Side-chain replacements in a minibinder against a DUF4288 domain-containing protein

The target was a DUF4288 domain-containing protein from Gammaproteobacteria.

Target sequence: MFWVIDTKVKVLPQSSLPQDGSTFYFGRSIVPDESRENAVARLTATLEEDFMLVEEVSRVATYDSQQWDTEADEDYETKESYEEARQTGGIVFGCFASELSMED

Starting binder sequence: SEEGLSEAEKLLLSFKPLEPEIKEAERKAKTAEDYRGLLEYYVAAIFYYLDMIKKAKDPEVKRVYKRIRAFLIRRWLYVFFRLKALLAQ

Structure prediction before any mutation:
């Protein structure tokens, strides 16, 4: 079972993540797990190892091809991440947009 | 001809073939040195595209740079945690 988890992540200065002065990053991660609660806990604990604190979990859903198998670009990225997680058996991490890079 | 393509469309088309090449380089990586090399490349590219975002005048070009940068950050995260797992064993 694969969980699609949308997060708001606070990135502390100690993190190794290349930073642009933003405090918050928004991402979508795919976690292979049988349990919703365990999937969120594993993602959270892994990110926290590098000072990336999950401030909010805005969505937790199972991957369903009918929901994400569309022509929309964001659905394509989710589908690609799912395929990578399925092939590797591992977490596909997403902290891909800083608050500053999301602004025009 | 490319005369029918915007600057944003041209930029995206030039980047899209690089996505599988980057993932192939990740598949070939085996050692901590290989992973560190990838991470150094991603860091440099992430800052390059941040600068390009700041300089872009066309909103559609800016959006494409943001998409490229977001992709590179995701690849950095993937490789970084693989490196940490390798070093922890």
């Amino acid at each position: 079972m694969f969980w699609v988890i949308d997060t708001k992540v606070k990135v502390l200065p100690q993190s190794s993540l290349p930073q642009d002065g933003s405090t918050f990053y928004f991402g979508r991660s795919i976690v292979p797990d049988e349990s919703r609660e365990n999937a969120v806990a594993r993602l959270t604990a892994t990110l926290e190892e590098d000072f990336m604190l999950v401030e909010e979990v805005s969505r937790v859903a199972t991957y369903d091809s009918q929901q994400w198998d569309t022509e929309a670009d964001e659905d394509y990225e989710t589908k690609e991440s799912y395929e990578e997680a399925r092939q590797t058996g591992g977490i596909v991490f997403g902290c891909f947009a800083s608050e500053l890079s999301m602004e025009d | 001809s490319e005369e029918g393509l915007s600057e944003a469309e041209k930029l995206l088309l030039s980047f899209k073939p690089l996505e599988p090449e980057i993932k192939e380089a990740e598949r070939k990586a085996k050692t901590a040195e290989d992973y560190r090399g990838l991470l150094e490349y991603y860091v440099a590219a992430i800052f390059y595209y941040l600068d390009m975002i700041k300089k872009a005048k066309d909103p559609e070009v800016k959006r494409v740079y943001k998409r490229i940068r977001a992709f590179l950050i995701r690849r950095w995260l993937y490789v970084f945690f693989r490196l940490k797992a390798l070093l922890a064993q």

All structures and binding outcomes described here were computed, and none has been checked by experiment.

1. The first round changed the binder from V to M at position 43 in helix 2, and from R to K at position 67 and F to S at position 80 in helix 3. V43 had rested on target P18, R67 had grazed target D73, and F80 had lain against target S16 and D50. The variant was predicted to bind far worse, and the starting design was kept. No reliable complex emerged, although exchanging a broad ring for a small serine plausibly removed useful packing.

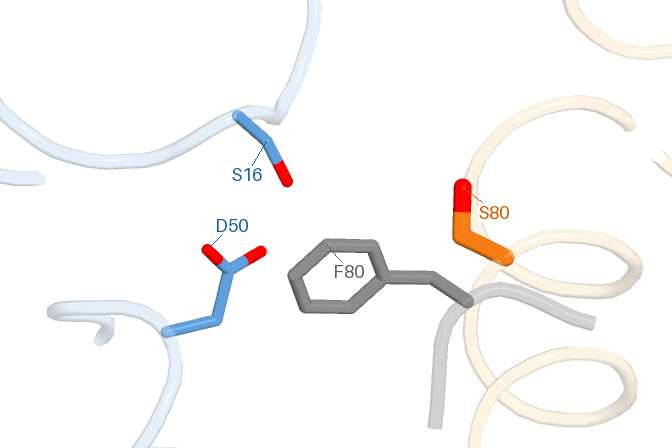
F to S at position 80 beside target S16 and D50, with the old side chain in gray, the new one in orange and target residues in blue. In every panel, a dashed line is a polar contact in that particular model; the discussion ignores those that don't recur across predictions.

2. Two replacements followed in helix 3, I to L at position 73 and F to A at position 81. I73 had touched target F96, while F81 had nestled among target T46, L47, M52 and F93. Predicted binding was much worse, and both were discarded. The binder could not be placed with confidence, perhaps because alanine was too short to cover that largely hydrophobic patch.

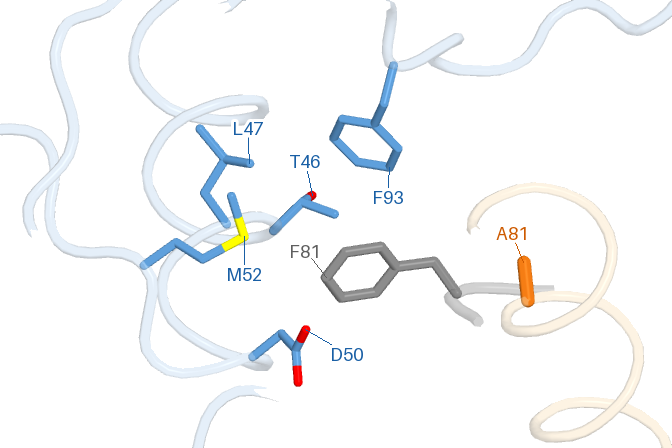
F to A at position 81, with target T46, L47, M52 and F93.

3. This round combined L to R at position 50, in helix 2, with F to V at position 80. L50 had leaned on target D20, and F80 on target S16 and D50. The pair was predicted to bind far worse than the starting design and was dropped. Arginine might have paired with target D20, but there was no dependable pose to show it, and valine probably lacked the ring's reach.

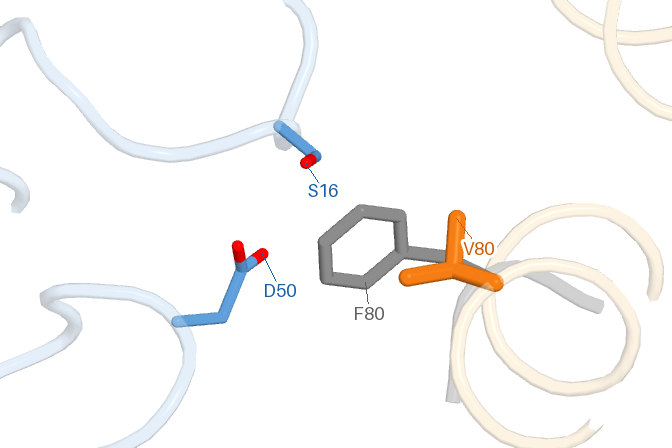
F to V at position 80, with target S16 and D50.

4. Helix 3 received R to P at position 74, R to M at position 75 and F to Y at position 81. R74 and R75 had formed salt bridges with target E77 and E84, respectively, and F81 had occupied the patch around target F93. The prediction was for much worse binding, so the starting design stayed. With no trustworthy pose, the cause remained open: proline could have distorted the helix, neither salt bridge could survive, and tyrosine brought a hydroxyl to a mostly nonpolar site.

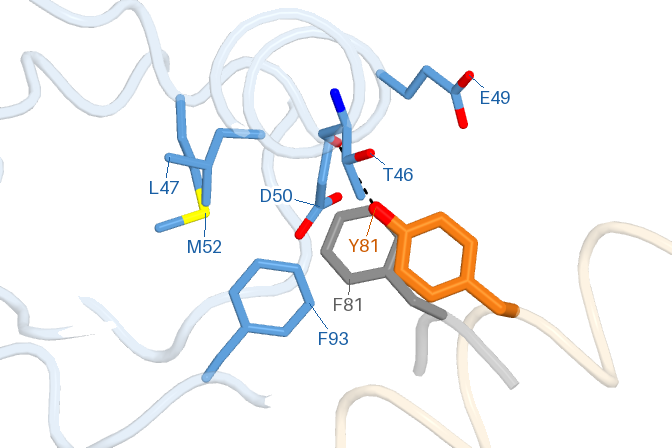
F to Y at position 81, with target T46, L47, M52 and F93.

5. The replacements here were K to R at position 66 and F to Y at position 80, both in helix 3. K66 had hydrogen-bonded to the backbone of target S101 and E103 and paired with target D104, while F80 had covered target S16 and D50. This variant was predicted to bind better and became the best design so far. R66 kept those polar links and added packing and a backbone hydrogen bond at target M102, as suits arginine's several donors. Y80 retained the ring's packing and hydrogen-bonded to target S16 and D50. Either replacement could have supplied the gain.

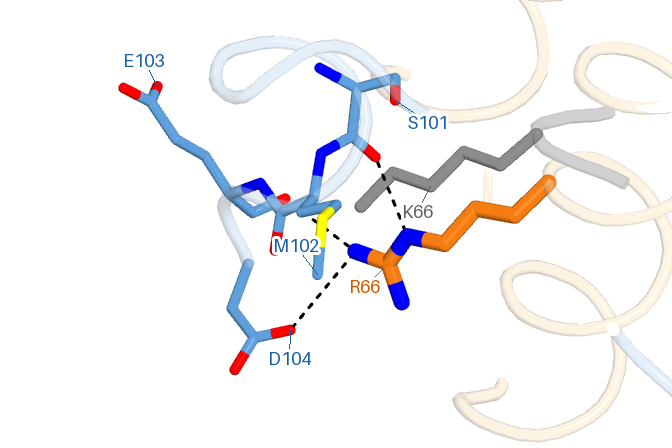
K to R at position 66, with target S101, M102, E103 and D104.

6. The next round made R to N at position 63, in helix 3, and Y to L at position 80. R63 had formed salt bridges with target E71 and D75, and Y80 had bonded to target S16 and D50. Binding was predicted to be far worse than for the round 5 design, which was retained. N63 found no lasting partner, and L80 touched only target D50. The loss of both charge pairing and ring contacts probably contributed.

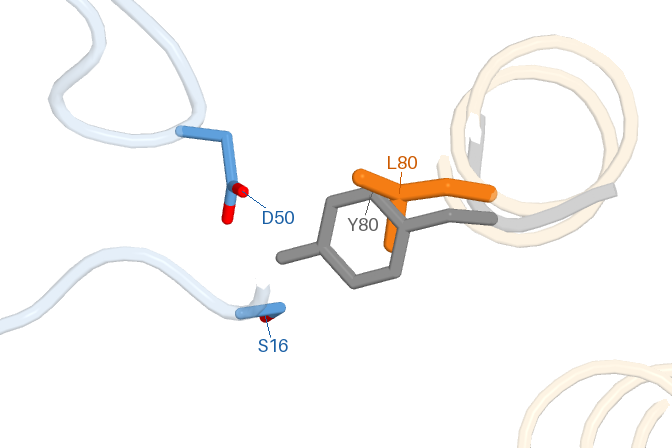
Y to L at position 80, with target S16 and D50.

7. In helix 3, A to V at position 70 accompanied W to Y at position 76. A70 had touched target C95, and W76 had spanned target S16, L17 and P18. The variant was predicted to bind much worse and was set aside. V70 still met target C95, while Y76 gained a hydrogen bond to the backbone of target S16 but lost target L17. Binder R69, R74 and L77 also lost contacts, suggesting that the bulkier valine or the altered ring had shifted the helix.

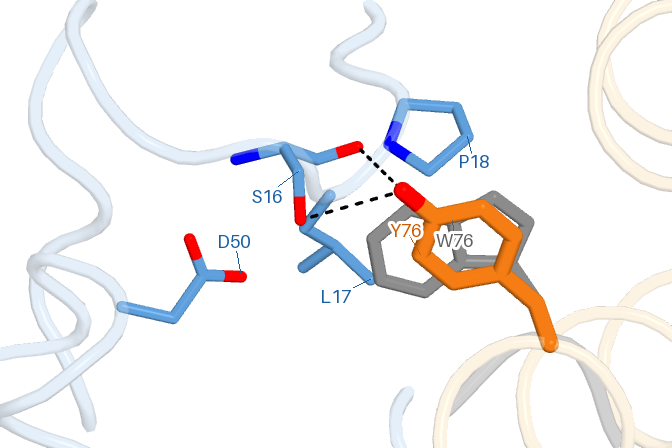
W to Y at position 76, with target S16, L17 and P18.

8. This round paired R to Y at position 66 with L to R at position 77, also in helix 3. R66 had held the target's tail from S101 to D104, and L77 had sat among target L17, M52, F93 and F96. Far worse binding was predicted, and neither replacement was kept. No convincing complex formed, possibly because a charge had entered a hydrophobic pocket while another had been withdrawn from the acidic tail.

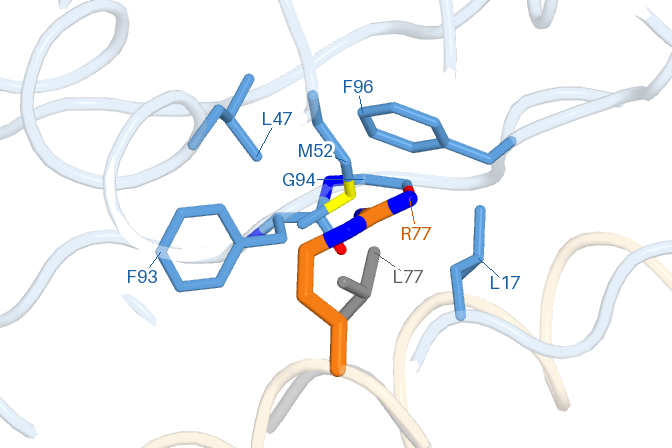
L to R at position 77, overlaid on the earlier design's pose, with target L17, M52, F93 and F96.

9. Three replacements came together: I to T at position 53 in helix 2, R to L at position 74 and L to S at position 77. I53 had touched target S101, R74 had engaged target E77, S81, F93 and G94, and L77 had occupied the hydrophobic pocket. The result was predicted to bind far worse, leaving the round 5 design in place. Its pose was uncertain, but leucine could not preserve the salt bridge to target E77, and serine probably left the pocket underfilled.

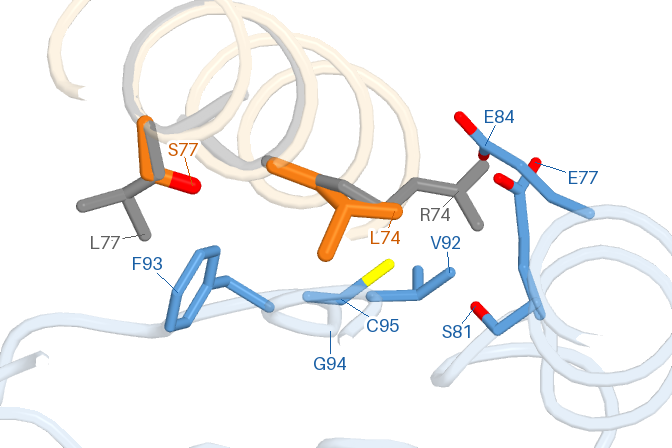
R to L at position 74 and L to S at position 77, overlaid on the earlier design's pose, with target E77, S81, F93 and G94.

10. Neighboring residues were changed, W to F at position 76 and L to F at position 77. W76 had covered target S16, L17 and P18, and L77 had met target L17, M52, F93 and F96. Predicted binding was better, making this the best design so far. F76 gave up target L17, whereas F77 kept the leucine's partners, and binder R63 gained a salt bridge with target E74. A larger ring at position 77 may have filled the pocket more fully, though its effect was not isolated.

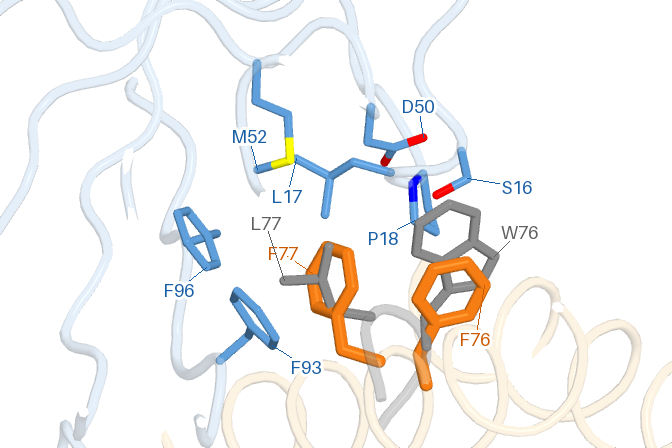
W to F at position 76 and L to F at position 77, with target S16, L17, P18, M52, F93 and F96.

11. The following round made F to L at position 77 and Y to S at position 80. F77 had sat in the pocket, and Y80 had lain on target S16 and D50, hydrogen-bonding to the latter. The variant was predicted to bind worse than the round 10 design and was not adopted. L77 reached target L17 and F93 but not M52 or F96, and S80 only brushed target S16. Both smaller side chains apparently left surface uncovered.

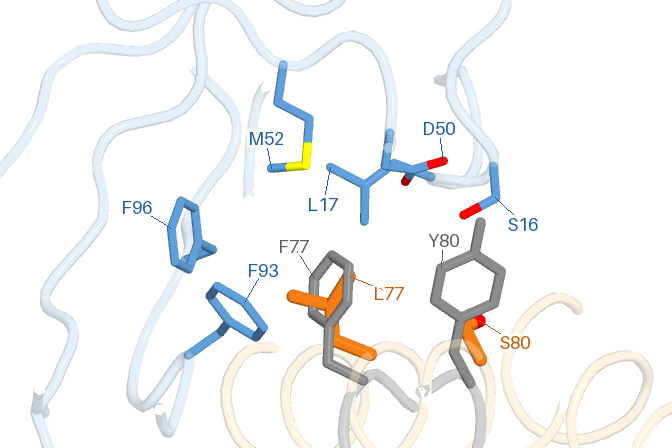
F to L at position 77 and Y to S at position 80, with target S16, L17, D50, M52, F93 and F96.

12. This round introduced L to P at position 50 and, in helix 3, R to Y at position 67 and F to P at position 71. L50 had touched target D20 and S101, R67 had met target D75, and F71 had made a backbone hydrogen bond with target E77. Much worse binding was predicted, and all three were rejected. The binder had no well-defined placement, plausibly because prolines disrupted both of its contacting helices.

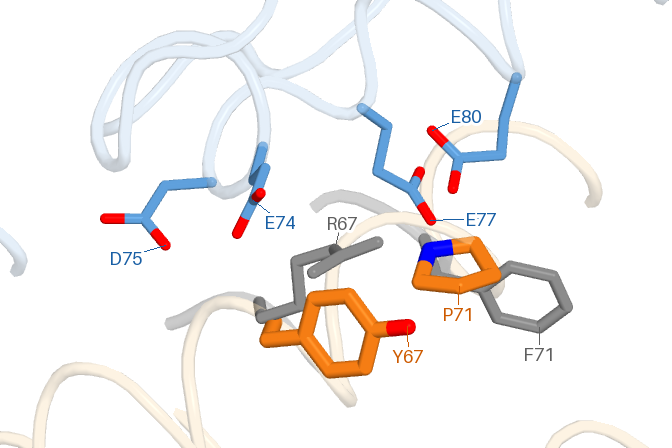
R to Y at position 67 and F to P at position 71, overlaid on the earlier design's pose, with target E74, D75 and E77.

13. Next came I to S at position 73 and F to V at position 81. I73 had rested on target C95 and F96, and F81 on target T46 and F93. This variant was predicted to bind far worse, so the round 10 design stood. No reliable pose was obtained. As in round 2, reduced hydrophobic packing was a likely cause, but the two positions could not be separated.

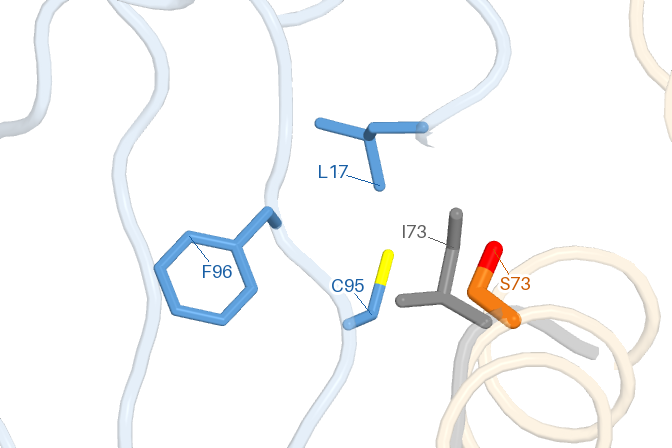
I to S at position 73, with target L17, C95 and F96.

14. The replacements were I to L at position 53, F to R at position 71 and K to R at position 84, late in helix 3. I53 had touched target S101, F71 had made its backbone bond with target E77, and K84 had scarcely reached target E49. Predicted binding was far worse, and the set was discarded. L53 still met target S101, and R71 and R84 formed salt bridges with target E77 and E49, respectively. However, binder L50, R66 and I73 lost interactions with target S101, M102 and F96, respectively, which may have outweighed the new charge pairs.

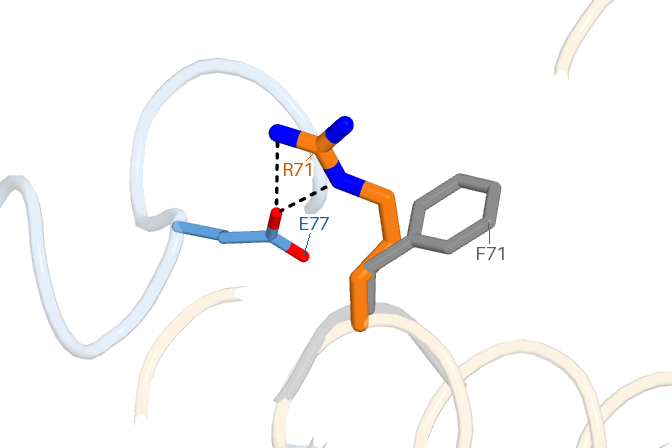
F to R at position 71, with target E77.

15. This round combined L to F at position 50, F to W at position 76 and Y to F at position 80. L50 had touched target D20 and S101, F76 target S16 and P18, and Y80 target S16 and D50. The variant was predicted to bind better and became the best design so far. F50 additionally reached target L100, W76 recovered target L17, and F80 kept its packing without the hydrogen bond. Binder R67 also gained salt bridges with target E74 and D75. Broader nonpolar contact probably helped, and the tyrosine hydroxyl appeared dispensable here.

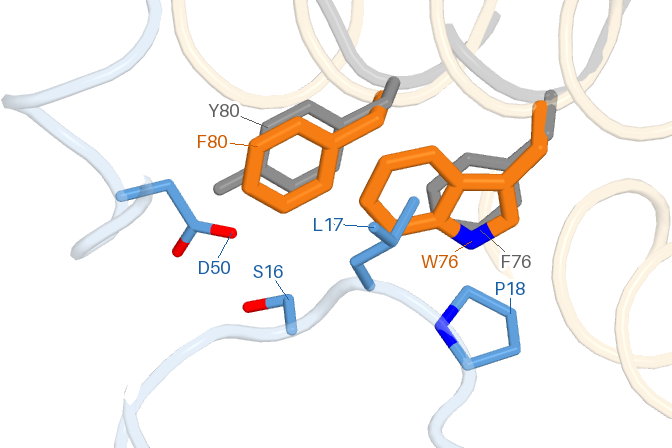
F to W at position 76 and Y to F at position 80, with target S16, L17, P18 and D50.

16. The binder then received F to L at position 50 and F to L at position 77. F50 had contacted target D20, L100 and S101, and F77 had contacted target L17, L47, M52, F93 and F96. Much worse binding was predicted, and both phenylalanines were retained. L50 no longer reached target L100, L77 fell short of target L47, and binder R67 lost its bridges to target E74 and D75. The reach of one or both rings therefore seemed to matter.

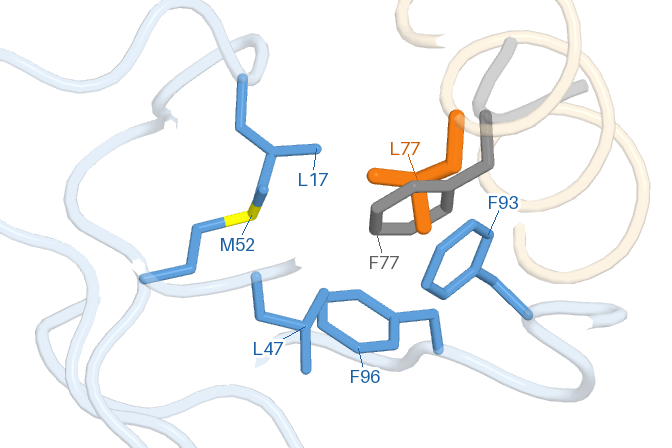
F to L at position 77, with target L17, L47, M52, F93 and F96.

The best design overall came from round 15 and was predicted to bind far better than the start, with a confidently modeled interface. Its net replacements were L to F at position 50, K to R at position 66 and L to F at position 77.

Final binder sequence: SEEGLSEAEKLLLSFKPLEPEIKEAERKAKTAEDYRGLLEYYVAAIFYYFDMIKKAKDPEVKRVYRRIRAFLIRRWFYVFFRLKALLAQ

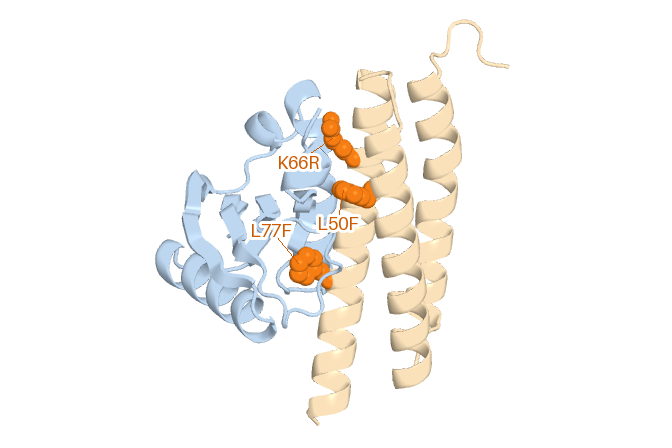
The whole final complex, with the target in pale blue, the binder in pale orange and the side chains that differ from the start as orange spheres.

For this target, the predictions favored a hydrophobic, largely aromatic face on binder helix 3. At its center, F77 occupied the pocket of target L17, L47, M52, F93 and F96, flanked by I73 on target F96 and F81 on target T46 and F93. The favored designs had W or F at position 76 against target S16 and P18, and F or Y at position 80 against target S16 and D50. On helix 2, V43, I46 and F47 gathered around target P18, while F50 extended to target L100.

Around this core, the predictions favored positive side chains facing the target's acidic residues: R66 at the target's tail, R63 and R67 near target D75, R69 at target D20, R74 at target E77 and R75 at target E84. They disfavored small or charged residues in the core, loss of the ring at position 80, prolines within the helices, and salt bridges gained at the expense of packing. Variants with tyrosine at position 76 or 81 also fared poorly. Because every round changed several residues, these preferences remained inferences from combinations.